# Designing an antibody Fv against a putative phage associated protein from Plesiomonas shigelloides

Target sequence: MSFQAMAEAVKAPLAGSNKLVLIMMAHCADDVGLCSVSQVSLSEVTGLSEKTIRSIISRLKKTGYLSVAKVGHSGKPTVYQLHLKQNTGSEEV

Starting heavy (HC) and light (LC) chains, each numbered sequentially: VH: QITLKESGPTLVKPTQTLTLTCTVSGFSLTDYSVNWIRQPPGKALEWLGVIFIDGGKFYNAAFMSRLTITKDNSKNQVVLTMNNMDPVDTATYYCARGNTRIPRFFFAYWGQGTLVTVSS VL: DIQMTQSPSSLSASVGDRVTITCKASQDVEDFLAWYQQKPGKAPKLLIYDASTRATGVPDRFSGSGYGTDFTFTISSLQPEDIATYFCQQFYIIQLTFGQGTKLEIK

The two are predicted to dock like this:
Amino acid sequence: MSFQAMAEAVKAPLAGSNKLVLIMMAHCADDVGLCSVSQVSLSEVTGLSEKTIRSIISRLKKTGYLSVAKVGHSGKPTVYQLHLKQNTGSEEV
Amino acid sequence: QITLKESGPTLVKPTQTLTLTCTVSGFSLTDYSVNWIRQPPGKALEWLGVIFIDGGKFYNAAFMSRLTITKDNSKNQVVLTMNNMDPVDTATYYCARGNTRIPRFFFAYWGQGTLVTVSS
Amino acid sequence: DIQMTQSPSSLSASVGDRVTITCKASQDVEDFLAWYQQKPGKAPKLLIYDASTRATGVPDRFSGSGYGTDFTFTISSLQPEDIATYFCQQFYIIQLTFGQGTKLEIK
Repeated sequence: MSFQAMAEAVKAPLAGSNKLVLIMMAHCADDVGLCSVSQVSLSEVTGLSEKTIRSIISRLKKTGYLSVAKVGHSGKPTVYQLHLKQNTGSEEV
Repeated sequence: QITLKESGPTLVKPTQTLTLTCTVSGFSLTDYSVNWIRQPPGKALEWLGVIFIDGGKFYNAAFMSRLTITKDNSKNQVVLTMNNMDPVDTATYYCARGNTRIPRFFFAYWGQGTLVTVSS
Repeated sequence: DIQMTQSPSSLSASVGDRVTITCKASQDVEDFLAWYQQKPGKAPKLLIYDASTRATGVPDRFSGSGYGTDFTFTISSLQPEDIATYFCQQFYIIQLTFGQGTKLEIK
């Protein structure tokens, strides 16, 4: 399950730390693409600062690779819905 | 030309199941997600749910026990099914698509809407 | 859920006036905020997304600003065709929510 989600994340037209973070979130995702991983945990796994993780997550939200399913609160991280297959194609606005 | 058009019954009795079809043209359901949104007369819009390009779904928690969204990519149709209709479910029902393939959940393309009245 | 509160609920102004409508989110939505125009009997029309970006074909007199919880929508010089109801919408979380709307009338 997580290996299949990581394989889809690898295909995303992203580079550098953005792709790394997406791949790590895909690793933690469940069967329906929901990922409940803390920014602290992502920081530890990637070696990036928490500030950098927040910036990358913001970028991934704005480019549509993830959406917030549930906002985190004390003791519970934010839950993200990943959109791994929906980011293959041209954009227009 | 991008279009969405809602079709189905305009009058439903309480407890019955509503089925609405959104027929799309000018884009493929393999490329864009489609959302269902309703508006009770004189009230705010209420988002009902989305169906993604891969068939995954995300529903408004308030409706998820009685709501189903499905699609047929080859027929360009997205179908909303809502069980156990009540007079408070009277609303204009819209299907909508975002500006881009990226699912960012703001909507440039809307159907014209169909008013569904729930009454005896 | 994130509740969206608009003010005022209705507004009357003259052609040429500057019109300001506010939208407040019950929690931080960053700049994940859109504004719509809706005329009677019609579907909503997207005007602004990402708090301040005009959608394609939207006249320059429409603008938006804000970040976090407090957002402002402005019509710099009101035109007769701007009679409508205006809504904000957060898209920070997938559980999308809309403001109740501001009905704009011309004096």

Every structure here, and every gain, loss or unchanged result, is a computational estimate rather than a measurement.

## Trial 1

Q: Does HC I53→Y with LC D31→Y improve binding?

A: No, a large regression is predicted. In the starting design, HC I53 rests against target Q86 and LC D31 forms a salt bridge with target K62. The variant cannot be placed reliably. Added bulk or the lost charge pair could be responsible, and the starting design remains the parent sequence.

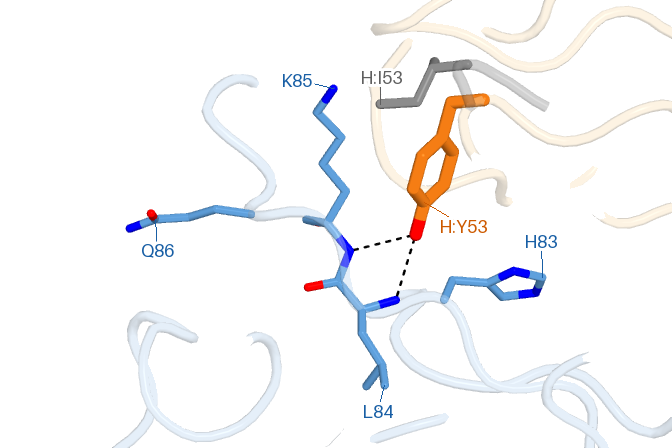
HC I53→Y near target H83, L84, K85 and Q86, with the old side chain gray, the new one orange and target residues blue. Each close-up shows one of several predicted models, with close polar atoms joined by dashes; the text goes by what most predictions agree on, which may be fewer bonds.

## Trial 2

Q: Were the binder to carry HC F105→L and LC F32→Y, how would it fare?

A: Likely worse than the parent sequence, which stays. HC F105 originally meets target H83, and LC F32 lies against target K61 and K62. Losing the ring beside the histidine may hurt, but there is no dependable model of the new contacts.

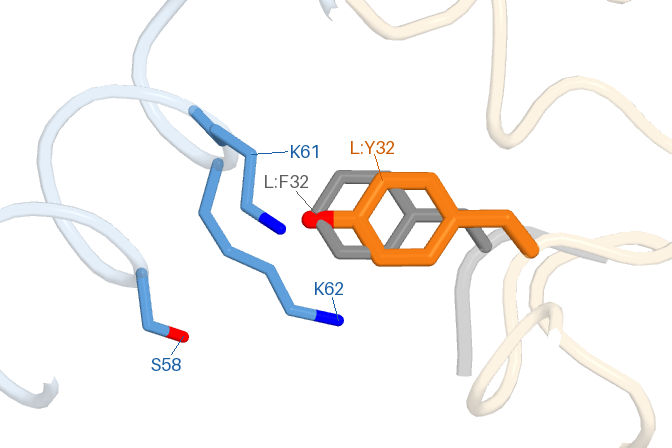
LC F32→Y beside target S58, K61 and K62.

## Trial 3

Q: Should I worry about binding with HC T100→M and HC P103→Y?

A: Yes, binding is predicted to worsen sharply, so neither is kept. In CDR-H3, HC T100 touches target E91 and E92, while HC P103 meets target H83 and Q86. No convincing bound arrangement emerges, perhaps because replacing a rigid proline and enlarging both side chains distorts the loop.

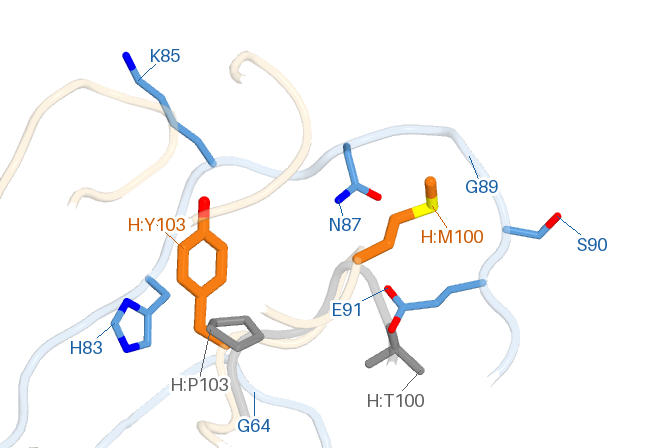
HC T100→M and P103→Y near target G64, H83 and E91.

## Trial 4

Q: Does binding rise after HC I53→V, HC G56→I and HC I102→V?

A: Yes, predicted binding rises, and all three enter the parent sequence. The smaller valines preserve existing contacts, HC V53 with target Q86 and HC V102 with target T63 and G64. HC I56 reaches target V32, where glycine had no stable partner. This hydrophobic contact plausibly helps, though the three contributions cannot be separated.

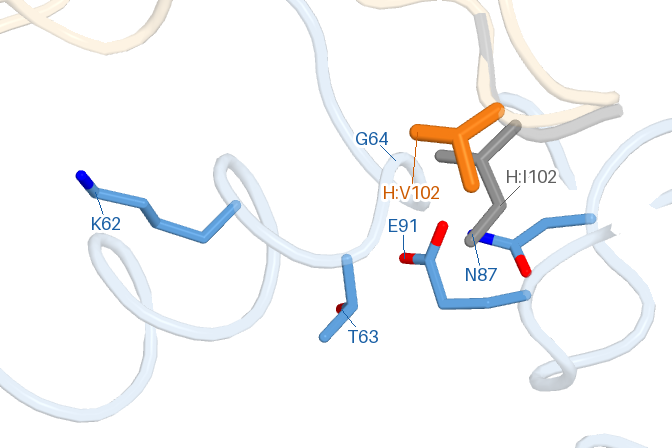
HC I102→V near target K62, T63 and G64.

## Trial 5

Q: Is the variant with HC V102→Y and LC F32→W an improvement?

A: No, it is a large predicted regression and is dropped. HC V102 fits against target T63 and G64, and LC F32 against target K61 and K62. Larger aromatics may overcrowd this short stretch, although the variant's placement is too uncertain to tell.

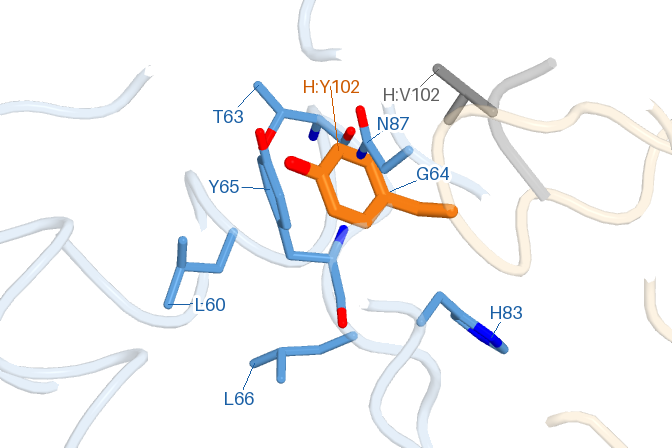
HC V102→Y laid onto the parent's pose, near target T63, G64 and H83.

## Trial 6

Q: How would a binder carrying LC F32→Y and LC I93→T compare with the parent sequence?

A: Likely better, and both are carried forward. LC Y32 contacts target K62, where phenylalanine also touched K61, and LC T93 retains the contact with target V68. HC R104 loses its hydrogen bond to the target K62 backbone, so the contacts do not explain the gain. Tyrosine's acceptance here casts suspicion on HC F105→L in trial 2.

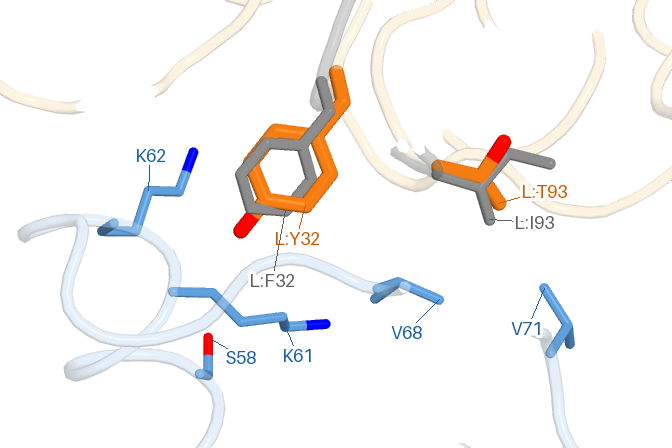
LC F32→Y and I93→T with target K61, K62 and V68.

## Trial 7

Q: Are LC Y49→V and LC T56→L cause for concern?

A: Yes, predicted binding is much worse, and both are discarded. The original residues hold the target's terminal V93, LC Y49 through packing and LC T56 through a hydrogen bond to its backbone. Altering both may release that end, but the variant yields no trustworthy complex.

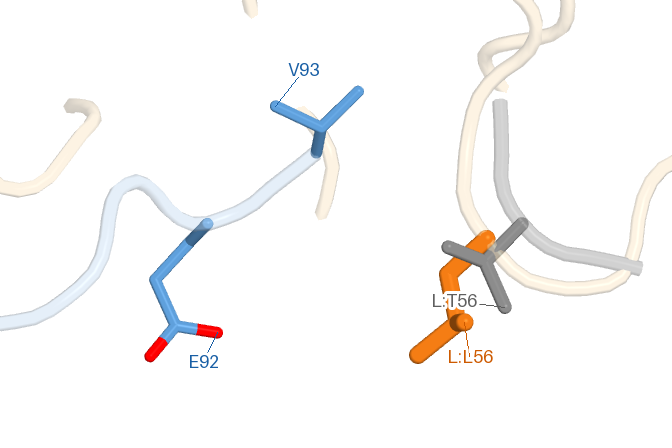
LC T56→L beside target E92 and V93.

## Trial 8

Q: Does binding increase after LC Y49→L and LC I94→V?

A: No, it is predicted to fall steeply, so the parent sequence stands. LC L49 loses tyrosine's contact with target V93. LC V94 keeps the backbone hydrogen bond to target V68 but loses isoleucine's packing against S67 and V68. Two CDR-H3 contacts also disappear, suggesting a generally looser fit.

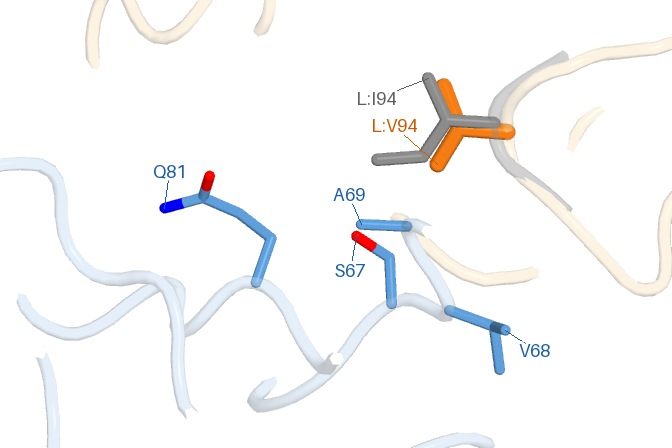
LC I94→V with target S67, V68, A69 and Q81.

## Trial 9

Q: Do HC V53→W and HC F105→M improve binding?

A: No, a regression is predicted, and neither is retained. HC W53 lies against target H83, whereas valine touched Q86. HC M105 loses phenylalanine's faint contact with target S67. Either the bulkier CDR-H2 residue or the missing CDR-H3 ring could account for the decline.

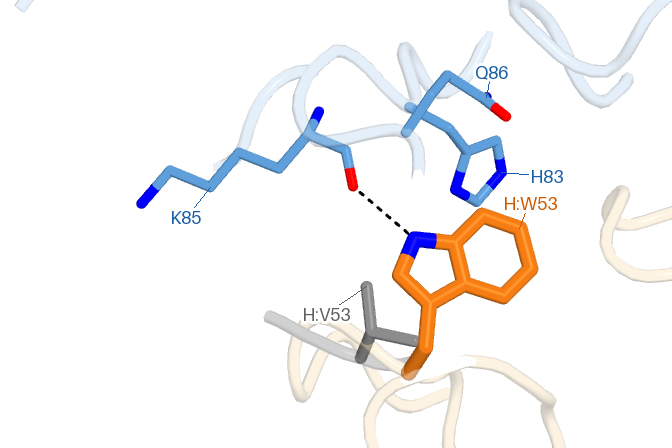
HC V53→W near target H83, K85 and Q86.

## Trial 10

Q: Were the binder to carry HC T100→S, LC Q27→F and LC Y49→V, how would it fare?

A: Likely on par with the parent sequence, which stays. HC S100 only grazes target G89 and S90, where threonine packed against S90 and E91, and LC V49 loses target V93. These losses may be offset as LC F27 firms up a marginal contact with target V71 and HC R104 gains a salt bridge to target E91.

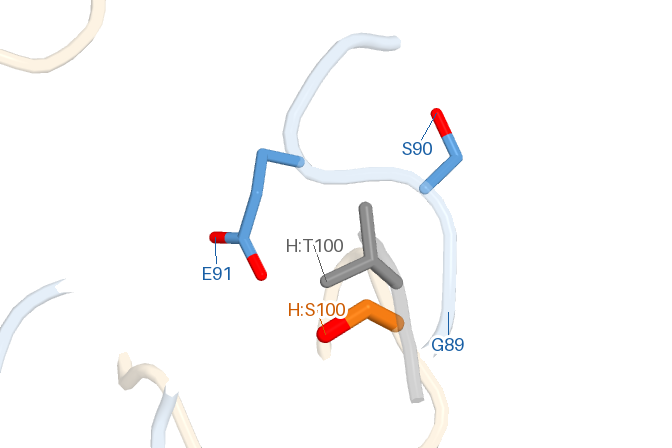
HC T100→S beside target G89, S90 and E91.

## Trial 11

Q: Should I worry about binding with HC S33→T and HC F58→H?

A: No, they are predicted to enhance it, and both join the parent sequence. HC position 33 has no lasting target contact before or after. HC H58 trades phenylalanine's packing against target A69 and Q81 for a hydrogen bond to Q81. A polar ring suits glutamine's amide, a plausible explanation, though HC T33 could help indirectly.

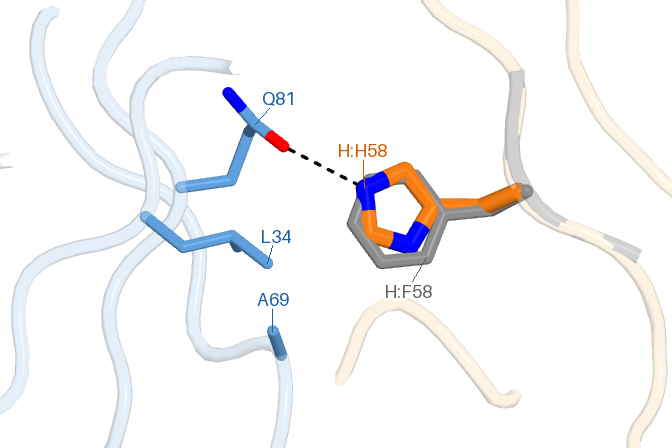
HC F58→H with target L34, A69 and Q81.

## Trial 12

Q: Does binding rise after HC I56→W, HC R101→Y and LC I94→V?

A: No, predicted binding drops sharply, and none is kept. In the parent, HC I56 brushes target V32 and Q81, HC R101 pairs with target E91, and LC I94 nestles against target S67, V68, A69 and Q81. With no reliable placement for the variant, crowding, lost charge and reduced packing all remain possible causes.

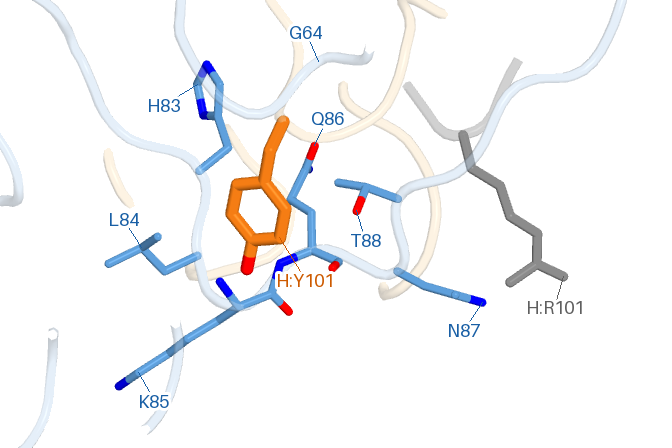
HC R101→Y laid onto the parent's pose, near target H83, K85 and N87.

## Trial 13

Q: Does HC F52→I with HC H58→F represent an improvement?

A: No, it is a large computed regression and is set aside. HC I52 scarcely reaches target H83, against which phenylalanine packed. HC F58 still touches target Q81 but cannot supply histidine's hydrogen bond. Both changes plausibly loosen CDR-H2's hold on this target strand.

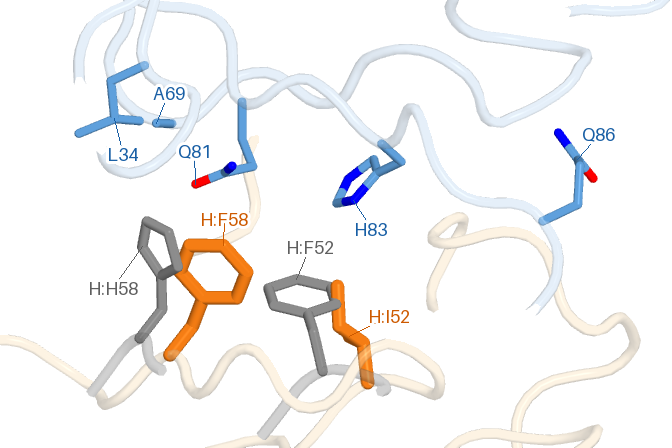
HC F52→I and H58→F near target A69, Q81 and H83.

## Trial 14

Q: How would the binder fare with HC G98→T, HC R101→P and LC Q95→A?

A: Likely level with the parent sequence, which is retained. HC position 98 and LC position 95 make no consistent target contact in either form. HC P101 replaces arginine's salt bridge to target E91 with packing against N87, while HC I56 settles against target V32. That salt bridge therefore appears replaceable.

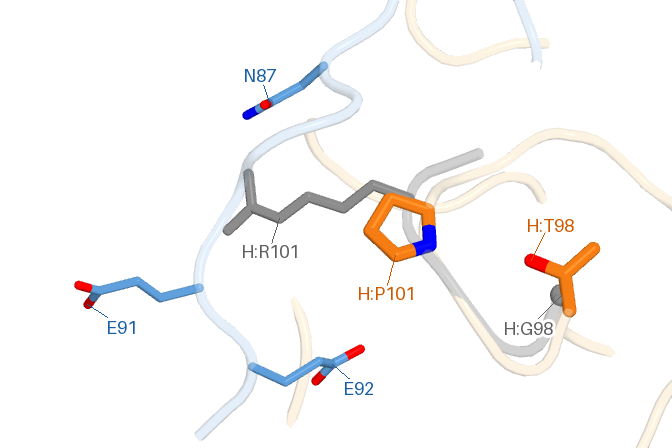
HC G98→T and R101→P near target N87, E91 and E92.

## Trial 15

Q: Are HC T100→N and LC Y49→F cause for concern?

A: No, they seem to leave predicted binding alone, and the parent sequence stays. HC N100 only skims target E92, where threonine packed against E91 and E92, and LC F49 loses target V93. Compensation may come from HC V102 meeting target G64 and HC R104 hydrogen bonding to the target K62 backbone.

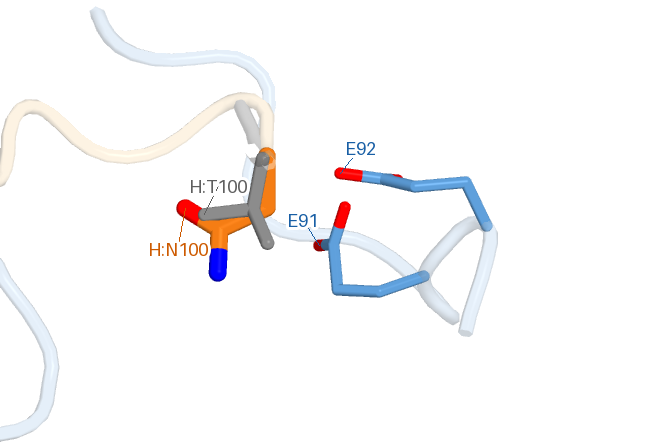
HC T100→N beside target E91 and E92.

## Trial 16

Q: Does binding increase after HC I56→L, HC H58→D and LC Y49→Q?

A: No, a steep fall is predicted, and all three are dropped. In the parent, HC I56 lightly touches target V32 and Q81, HC H58 hydrogen bonds to target Q81, and LC Y49 meets target V93. A short, charged aspartate may replace histidine poorly, but the modelled complex is too uncertain to confirm this.

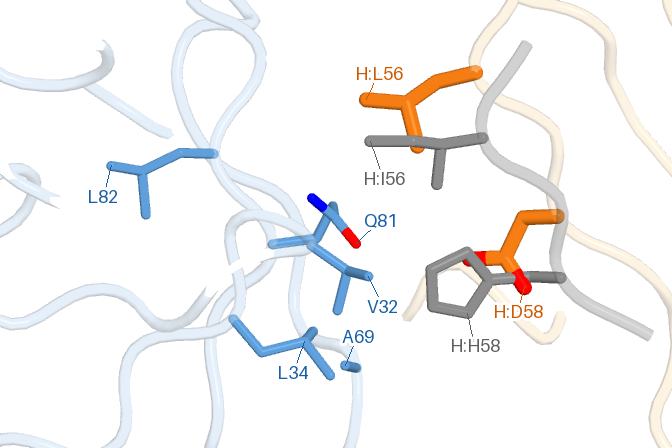
HC I56→L and H58→D near target V32, L34 and Q81.

## Trial 17

Q: Do HC H58→S and HC T100→K improve binding?

A: No, a large regression is predicted, leaving the parent sequence unchanged. HC S58 loses the hydrogen bond to target Q81, probably because serine is too short. HC K100 still touches target E91 and adds a backbone hydrogen bond there, but loses E92. Elsewhere, HC N99 and R104 lose their packing against target V93 and K62, respectively.

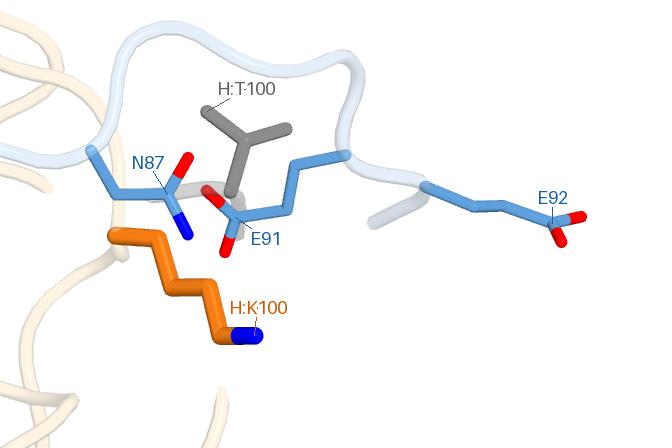
HC T100→K near target N87, E91 and E92.

## Trial 18

Q: Were the binder to carry HC V53→S and LC I94→V, how would it fare?

A: Likely worse than the parent sequence, so neither is adopted. Neither residue at HC position 53 engages the target consistently here. LC V94 preserves the backbone hydrogen bond to target V68 but gives up packing against S67, V68, A69 and Q81, suggesting that isoleucine's extra carbon matters. HC N99 and LC T56 also lose interactions with target V93.

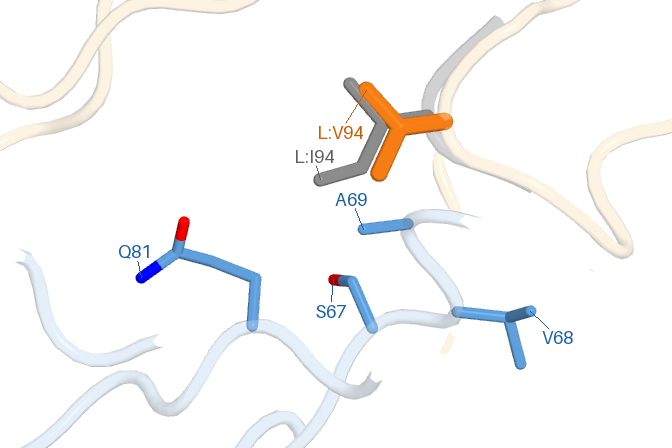
LC I94→V beside target S67, V68, A69 and Q81.

## The resulting design

The best design comes from trial 11 and is predicted to bind far better than the start, with a confidently modelled interface. It carries HC S33→T, I53→V, G56→I, F58→H and I102→V, plus LC F32→Y and I93→T.

Final sequence: VH: QITLKESGPTLVKPTQTLTLTCTVSGFSLTDYTVNWIRQPPGKALEWLGVIFVDGIKHYNAAFMSRLTITKDNSKNQVVLTMNNMDPVDTATYYCARGNTRVPRFFFAYWGQGTLVTVSS VL: DIQMTQSPSSLSASVGDRVTITCKASQDVEDYLAWYQQKPGKAPKLLIYDASTRATGVPDRFSGSGYGTDFTFTISSLQPEDIATYFCQQFYTIQLTFGQGTKLEIK

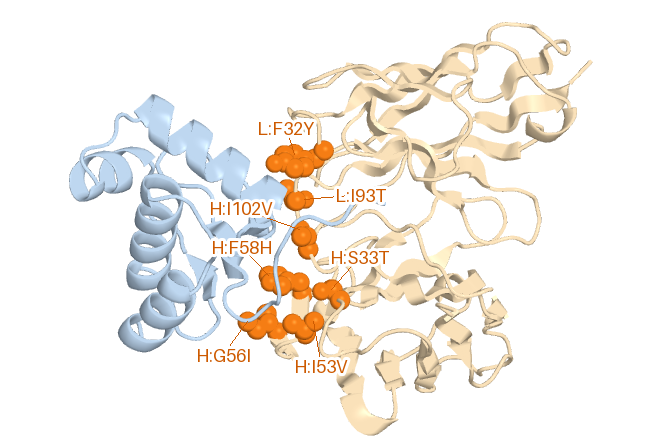
The whole final complex, with the target pale blue, the binder pale orange and side chains that differ from the start as orange spheres.

## What this target wants

Because mutations are always tested together, preferences at single positions are inferences. Along the target's strands, the predictions favor a hydrogen-bonding histidine at HC 58 for target Q81, an aromatic ring at HC 52 for target H83, and isoleucine at LC 94 to cover target S67 to A69 beside a backbone hydrogen bond.

Around target K61 and K62, the favored design supplies negative charges from LC E30, D31 and D50, with the ring of LC Y32 against the lysines. It keeps HC V102 and P103 compact near target T63 and G64, and places hydrophobic HC I56 near target V32.

The target's tail is more forgiving: some replacements at HC 100, HC 101 and LC 49 leave predicted binding level when other contacts form. The predictions favor avoiding large aromatics at HC 53, 56, 102 and 103, shortening of LC I94, replacement of HC H58 or F105, and simultaneous loss of LC Y49 and T56 beside target V93.